Mutating a nanobody against a bacterial response regulator

The target is a response regulator from a Betaproteobacteria bacterium, or possibly one domain of it. The site combines a helical face, bearing both hydrophobic and acidic side chains, with neighbouring loops.

Target sequence: MRVLVIEDNVDLRDYLRLALESQEYEVFTARNGQEALGYLNGHPVDVVLTDLFMPEMDGIETISTVRKQFPSVRVVAMSGRPGVDYLSVARELGVACTLRKPFEIDELLAALKNLQP

Starting nanobody (VHH): EVQLVESGGGLVEAGGSLRLSCVASGLDSAFFVMAWFRQVPGQEREFVSHIFNIGDETYYADSVKGRFTISRDNAKNAMYLQMNELKPDDTAVYYCAATRRVSDDYNSPSGFDFWGQGTQVTVSS

Here is the predicted structure of the unmutated complex.
Amino acid sequence: MRVLVIEDNVDLRDYLRLALESQEYEVFTARNGQEALGYLNGHPVDVVLTDLFMPEMDGIETISTVRKQFPSVRVVAMSGRPGVDYLSVARELGVACTLRKPFEIDELLAALKNLQP
Amino acid sequence: EVQLVESGGGLVEAGGSLRLSCVASGLDSAFFVMAWFRQVPGQEREFVSHIFNIGDETYYADSVKGRFTISRDNAKNAMYLQMNELKPDDTAVYYCAATRRVSDDYNSPSGFDFWGQGTQVTVSS
């Protein structure tokens, strides 16, 4: 299963990549939604894992565009922002799973396993 | 169960140095993030420094930048804090903290789910 990880923090992005590669996923990374959409235009991806708060293009706009332009790509959204329930908005956009930070890495792994055919 | 054990605290004169150690033990003790916090009686725990288990970047509170250096040894499940040019204001109980959780804020105690019992650092003038 091919996973595109969208995360602007380099250490967290590398941690997520290594954790997923240890479970034998094929992992690609992007720093923001714009970079991710560029990748999707040229490469098949099964799942997008995205943080909802990123510079330059917010995660909600990224999810909306992915759902519109790549409807077979499933989305897993993560957020920890208090005060505004962006995960509820992401669910209305039809994401496959939401993860509220802080979460255990095993919760992400379980969510991705449940998305496998 | 997971245990975090701090060591290296003590009494030191202003301008002196100490090196704190934190060793994690137990099943699944390979943590994504480890951190140092400190606490003065009657105050909230204060962020000192954190370090990820990957990459080269380290993070410091402004009050300790240039004087403190955090490091880790992943093979030993250990984290260290080299404290130089110590000041009386550095007097506190220093806590080791750790987590495997994905979070937005590793400068807050709420980002961490494993804690040591603390080691006292006392800096005399």
């Amino acid at each position: 299963m091919r996973v595109l990880v969208i995360e602007d923090n380099v250490d967290l992005r590398d941690y997520l990549r290594l954790a997923l590669e240890s479970q034998e996923y094929e992992v690609f990374t992007a720093r923001n939604g714009q970079e991710a959409l560029g990748y999707l235009n040229g490469h098949p991806v099964d799942v997008v894992l995205t943080d909802l708060f990123m510079p330059e293009m917010d995660g909600i706009e990224t999810i909306s565009t992915v759902r519109k332009q790549f409807p077979s790509v499933r989305v897993v959204a993560m957020s920890g922002r208090p005060g505004v329930d962006y995960l509820s908005v992401a669910r209305e956009l039809g994401v496959a799973c939401t993860l509220r930070k802080p979460f255990e890495i095993d919760e992400l792994l379980a969510a991705l396993k449940n998305l496998q055919p | 169960e997971v245990q975090l054990v701090e060591s290296g605290g003590g009494l030191v004169e202003a301008g002196g140095s100490l090196r704190l150690s934190c060793v994690a033990s137990g099943l699944d003790s390979a943590f994504f993030v480890m951190a140092w916090f400190r606490q003065v009686p009657g105050q909230e725990r204060e962020f000192v420094s954190h370090i990820f288990n990957i990459g080269d970047e380290t993070y410091y509170a402004d009050s300790v930048k240039g004087r403190f250096t955090i490091s880790r040894d992943n093979a030993k499940n250990a984290m260290y804090l080299q404290m130089n040019e110590l000041k009386p204001d550095d007097t506190a109980v220093y806590y080791c903290a750790a987590t495997r959780r994905v979070s937005d804020d590793y400068n807050s105690p709420s980002g961490f789910d494993f804690w040591g019992q603390g080691t006292q650092v006392t800096v005399s003038s």

All structures and effects on binding here are computed predictions, plausible but not measured. Residues are numbered sequentially along each chain, not by an antibody scheme.

At the start, the binder's CDR1 and CDR2 loops meet the target helix carrying Asp11, Leu12, Asp14, Tyr15 and Leu18, while CDR3 runs along the target loop from Lys101 to Glu104. Each design is made from, and compared with, the baseline: the best design so far.

1. What is the net effect of R101N/D104Q on binding? A predicted loss. In CDR3, Gln104 escapes the like charge of target Asp51, but makes only a hydrogen bond to target Lys101, where Asp104 packs and forms a salt bridge. Binder Asn101 keeps arginine's contacts with target Pro102 and Phe103 but misses Glu104. Lost charge pairing may be the cost, and the baseline stays.

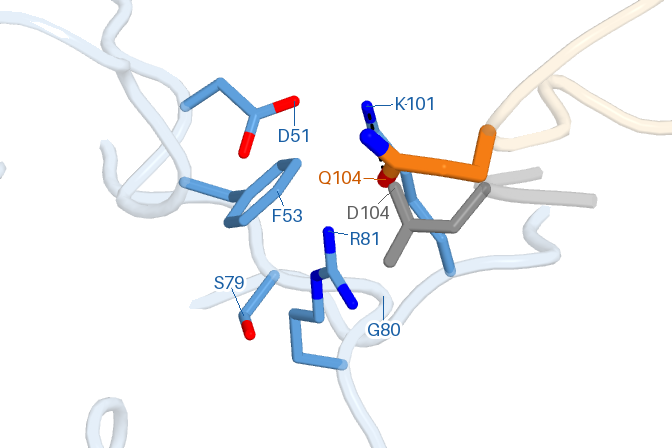
D104Q near target Asp51 and Lys101, with the old side chain gray, the new one orange and target residues blue. Dashes in these pictures mark polar contacts in a single prediction; a bond that most other predictions lack is treated as absent in the text.

2. Is the nanobody a worse binder after F32P/R100F? Yes, it is predicted to bind worse. In the baseline, Phe32 of CDR1 rests against target Leu12 and Tyr15, and Arg100 of CDR3 makes a backbone hydrogen bond to that tyrosine. The variant cannot be placed reliably, so its contacts are unknown. Proline removes an aromatic ring and restricts the backbone, but either mutation could be responsible. Neither is kept.

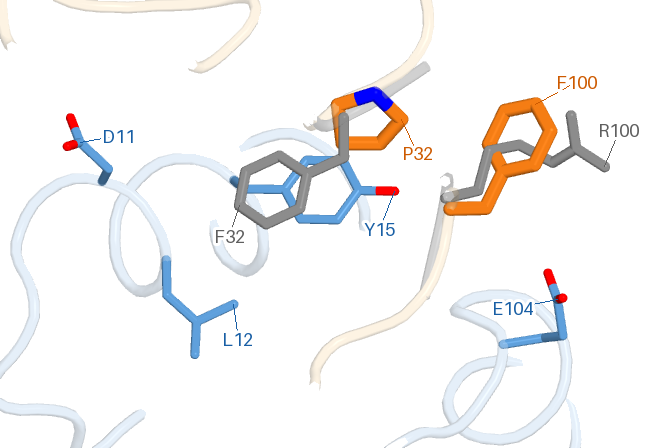
F32P/R100F laid onto the earlier pose, with target Leu12, Tyr15 and Glu104.

3. Good or bad for binding: S29L/G111L? Good, by prediction. In CDR3, Leu111 reaches target Pro102, where glycine makes no lasting contact. Position 29 in CDR1 stays off the target as either residue. Binder Phe32 leaves target Leu12 and Tyr15 as binder Phe52 takes them up. The hydrophobic contact with the proline is a plausible contributor, though it is not tested alone. Both mutations enter the baseline.

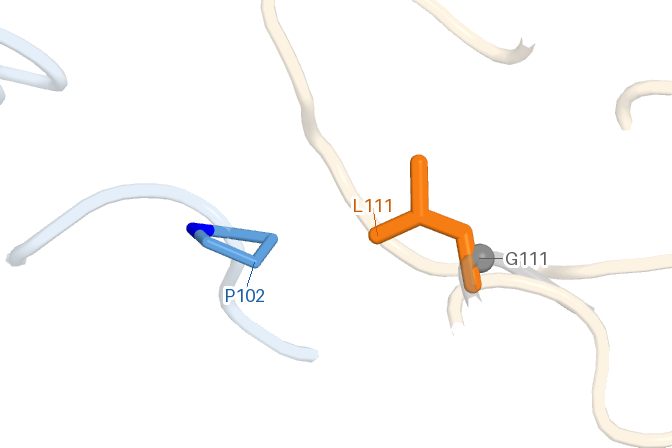
G111L beside target Pro102, with the old binder laid onto the new pose.

4. Is the F52M/L111Y variant a weaker or stronger partner for the target? Far weaker, the prediction suggests. The baseline's Phe52, in CDR2, touches target Asp11, Leu12 and Tyr15, while its Leu111 meets target Pro102. No trustworthy arrangement emerges for the variant. Swapping a flat ring for a flexible chain, and leucine for a bulkier ring, may upset both parts of the interface. The baseline stands.

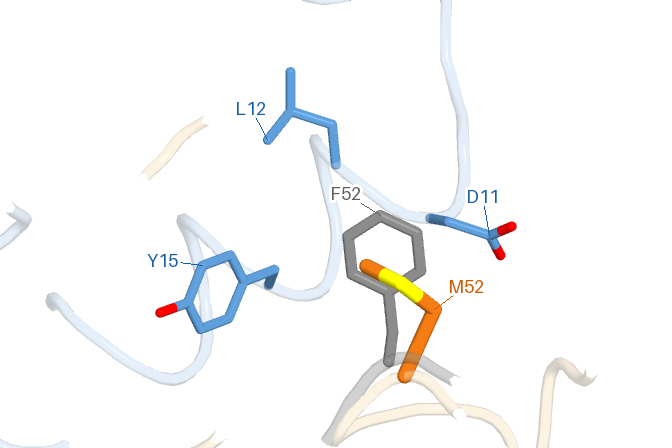
F52M with target Asp11, Leu12 and Tyr15.

5. What does G55T do to binding overall? It brings a predicted gain. Glycine at this CDR2 position has no steady partner, whereas threonine lies against target Asp14, Tyr15 and Leu18. Its methyl and hydroxyl groups plausibly suit this partly oily, partly polar patch. Binder Phe31 also gains contacts with target Ala19 and Gln23, and replaces binder Arg100 in making a backbone hydrogen bond to target Tyr15. Thr55 is carried forward.

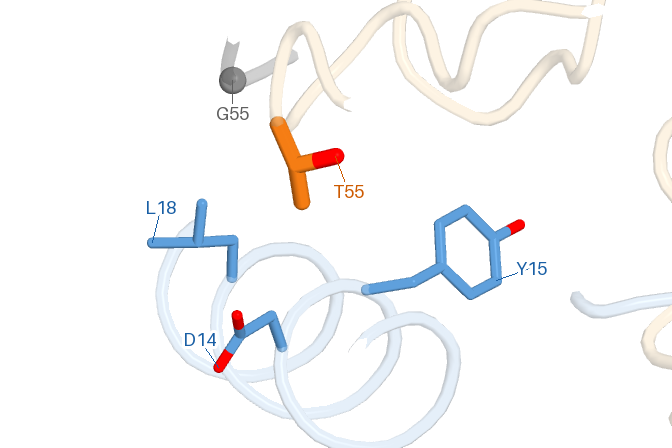
G55T with target Asp14, Tyr15 and Leu18, the old binder laid onto the new pose.

6. Does I54L/T55G make a worse binder than the baseline? Yes, its modelled binding is worse. In CDR2, Leu54 keeps isoleucine's contact with target Leu18 but trades Tyr15 for Asp14, and Gly55 gives up threonine's hold on all three. Binder Phe31 also loses its recent gains. This fits the value of Thr55, although leucine's share is unclear. Both mutations are dropped.

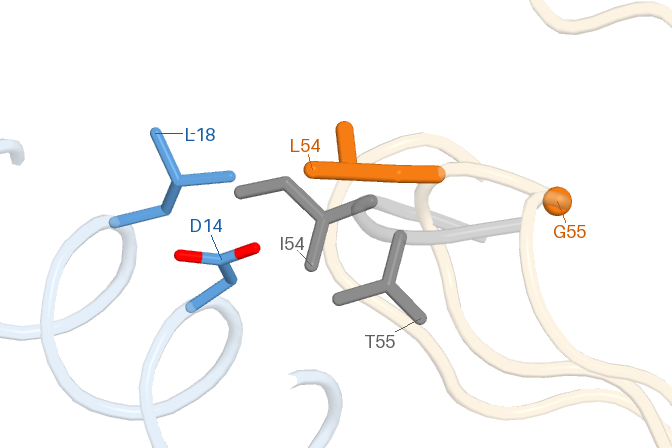
I54L/T55G with target Asp14 and Leu18, the old binder laid onto the new pose.

7. Is F31L/D56G good or bad for binding? Good, as computed. In CDR1, Leu31 retains the backbone hydrogen bond to target Tyr15 and the contact with Ala19, but lacks phenylalanine's reach to Gln23, Ile105 and Leu109. Position 56 in CDR2 has no stable contact either way. The contacts do not explain the gain, though removing a negative charge from a loop facing an acidic helix might help. Both mutations join the baseline.

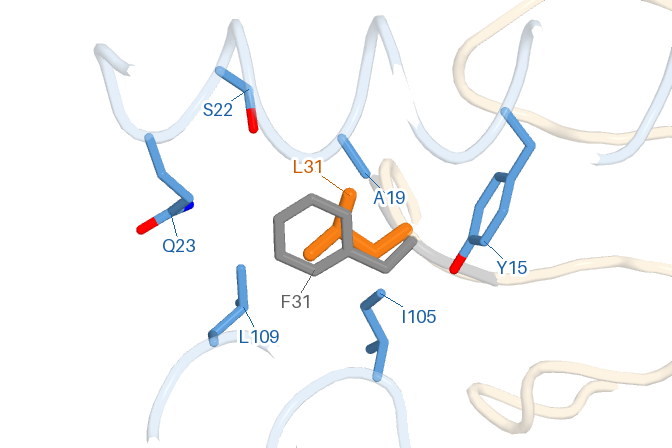
F31L with target Tyr15, Ala19, Gln23, Ile105 and Leu109.

8. On this baseline, does I54L/T55G give a weaker or stronger partner? Weaker, it appears from the prediction. Binder Leu54 again exchanges target Tyr15 for Asp14, and Gly55 loses threonine's packing on the helix. Binder Leu31 lets go of target Tyr15 and Ala19. New contacts from binder Val33 and Asn53 to that tyrosine apparently fail to compensate, so Ile54 and Thr55 remain.

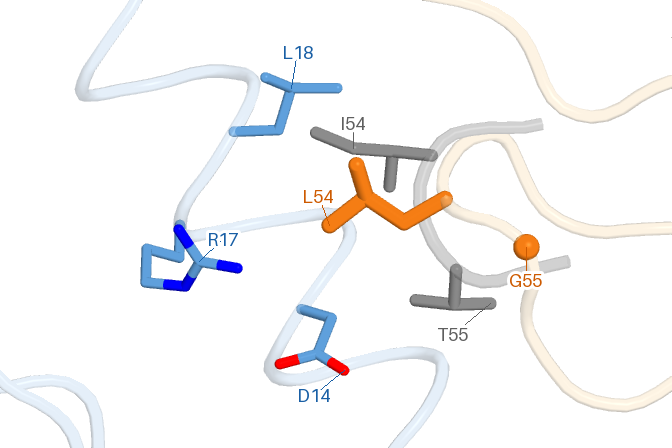
I54L/T55G with target Asp14, Arg17 and Leu18, the old binder laid onto the new pose.

9. What is the net effect of R101H/V102F? Essentially none is predicted. In CDR3, His101 still touches target Pro102, Phe103 and Glu104, but without arginine's salt bridge to the glutamate. Binder Phe102 preserves valine's backbone hydrogen bond with target Phe103, adding Tyr15, Met78 and Lys101 while losing Ile105. There seems to be room for a ring, though the two mutations may offset each other. Neither is adopted.

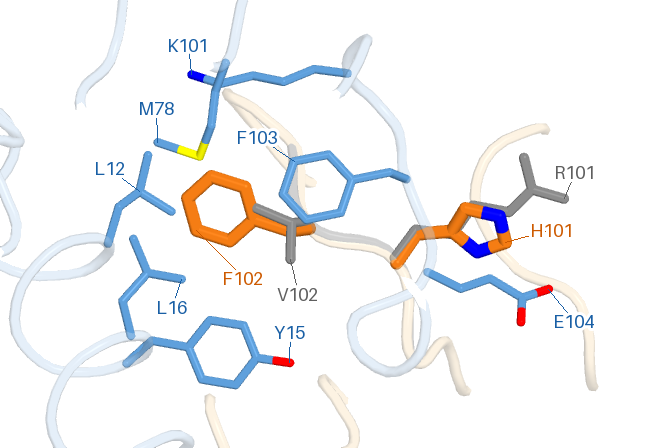
R101H/V102F with target Leu12, Tyr15, Met78, Phe103 and Glu104.

10. Is the binder worse after F52H/I54Y? Yes, it is expected to bind far worse. His52 keeps phenylalanine's contact with target Asp11 but loses Tyr15. Binder Tyr54 touches target Tyr15 and Leu18 as isoleucine does, yet binder Thr55 loses Leu18 and binder Leu31 comes off Tyr15 and Ala19. A more polar ring at 52, extra bulk at 54, or both may spoil the fit against the helix. The baseline is unchanged.

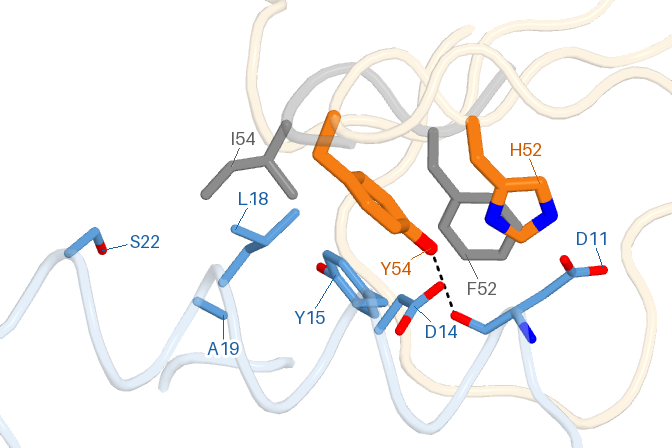
F52H/I54Y with target Asp11, Tyr15, Leu18 and Ala19.

11. Good or bad for binding: L31I/I54N? Neither, by prediction. Binder Ile31 only grazes target Tyr15, losing leucine's hydrogen bond and its contact with Ala19. Binder Asn54 gives up target Leu18 but stays on Tyr15 and hydrogen-bonds to Asp14 and the backbone of Asp11. These bonds, together with binder Phe32 returning to the helix, may balance the lost packing. The pair is not kept.

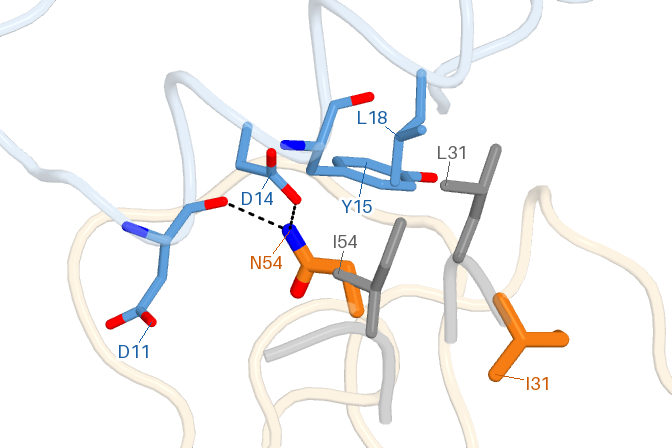
L31I/I54N with target Asp11, Asp14, Tyr15 and Leu18, the old binder laid onto the new pose.

12. Is the A30P variant a weaker or stronger partner? Apparently neither, as modelled. This CDR1 position makes no lasting target contact as alanine or proline. The loop seems to accept a stiffer backbone here without profiting from it, and Ala30 stays.

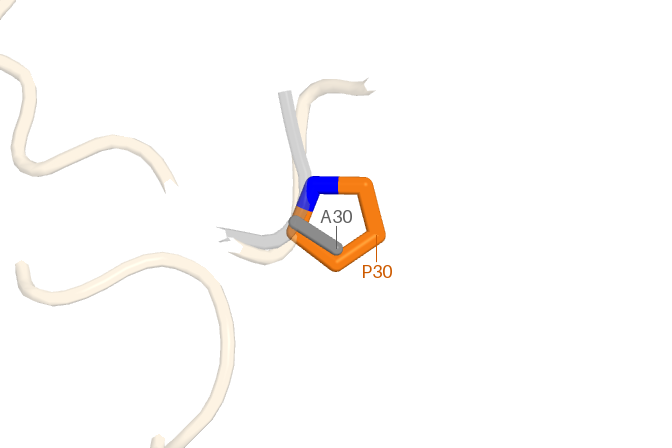
A30P, with no target residue close enough to be drawn.

13. What happens to binding overall with L31I/T55N? A large loss is predicted. Binder Ile31 keeps the backbone hydrogen bond to target Tyr15 but loses Ala19. Binder Asn55 merely brushes target Asp14 and Leu18, where threonine sits against both and Tyr15. Since L31I is tolerated alongside I54N, suspicion falls mainly on the more polar asparagine at 55, although it is not tested alone. The baseline holds.

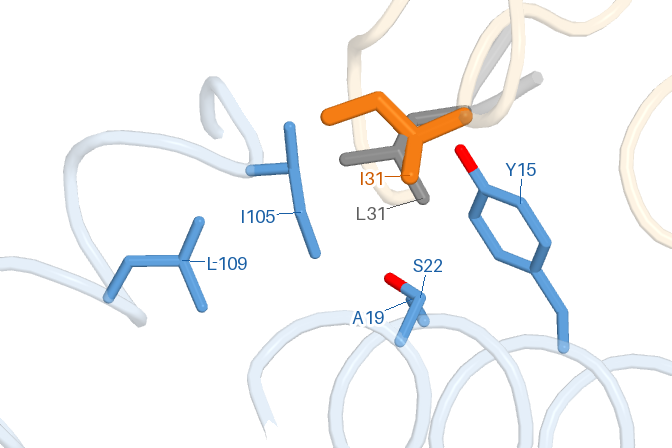
L31I with target Tyr15, Ala19 and Ile105.

14. Does D113S leave the binder worse than the baseline? No, its computed binding is about the same. Asp113 in CDR3 lies near the like charge of target Glu104, while neutral serine hardly touches it. That repulsion seems to cost little, perhaps because water screens it. Asp113 remains.

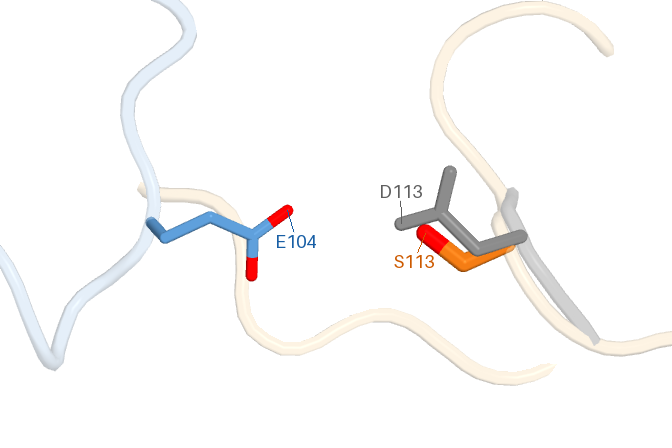
D113S beside target Glu104.

15. Is N53W/E57T good or bad for binding? Good, according to the prediction. In CDR2, Glu57 presses a negative charge against target Asp11 and Asp14, whereas neutral Thr57 keeps the contact with Asp11 without that conflict. Binder position 53 has no steady contact as asparagine or tryptophan. Relief of repulsion is a likely explanation, though tryptophan could act through the loop's shape. Both mutations are kept.

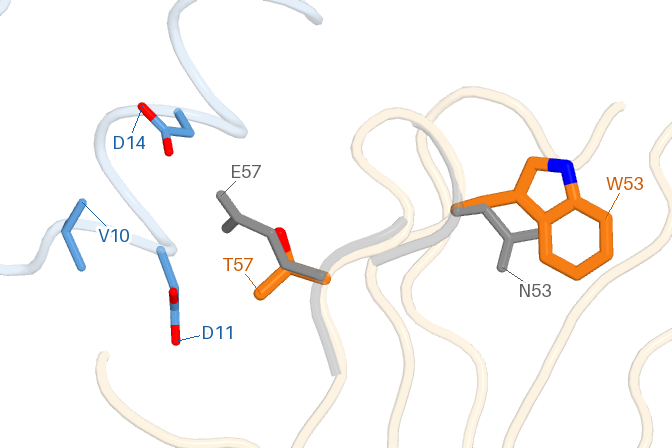
N53W/E57T with target Val10, Asp11 and Asp14.

The best design overall is design 15, which carries S29L/F31L/N53W/G55T/D56G/E57T/G111L. It is predicted to bind far better than the start, with a confidently modelled interface.

Its sequence: EVQLVESGGGLVEAGGSLRLSCVASGLDLALFVMAWFRQVPGQEREFVSHIFWITGTTYYADSVKGRFTISRDNAKNAMYLQMNELKPDDTAVYYCAATRRVSDDYNSPSLFDFWGQGTQVTVSS

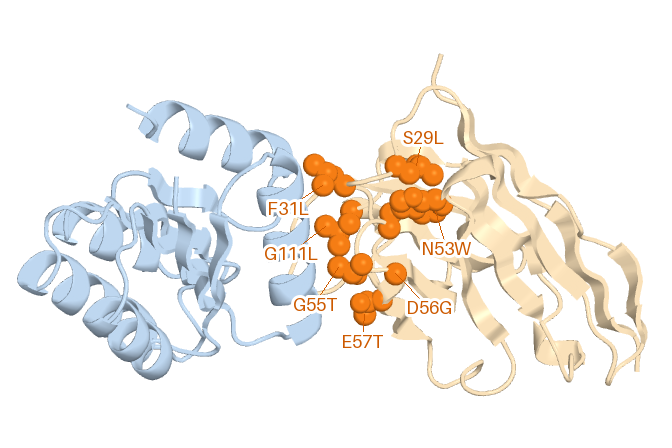
The whole final complex, with the target pale blue, the binder pale orange and side chains that differ from the start as orange spheres.

What does this target want from a binder? On the helix, the predictions favor close packing around target Tyr15 and Leu18, supplied by an aromatic Phe52 and compact, branched Ile54 and Thr55 in the binder. Thr55 has the clearest support, and position 54 can apparently also use a hydrogen-bonding asparagine. Binder Leu31 adds a backbone hydrogen bond and hydrophobic contact, and a neutral residue at 57 appears to suit the acidic target Asp11 and Asp14.

Along the target loop, the favored design pairs the backbone of a hydrophobic Val102 with target Phe103 and sets Leu111 on target Pro102. Binder Arg100, Arg101 and Asp104 form salt bridges with target Asp106, Glu104 and Lys101, respectively. The predictions disfavor glycine at binder position 55. With less certainty, because these mutations come in pairs, they also argue against asparagine at 55, replacing Phe52, tyrosine at 54 or 111, combining Pro32 with Phe100, and removing the charges at 101 and 104 together.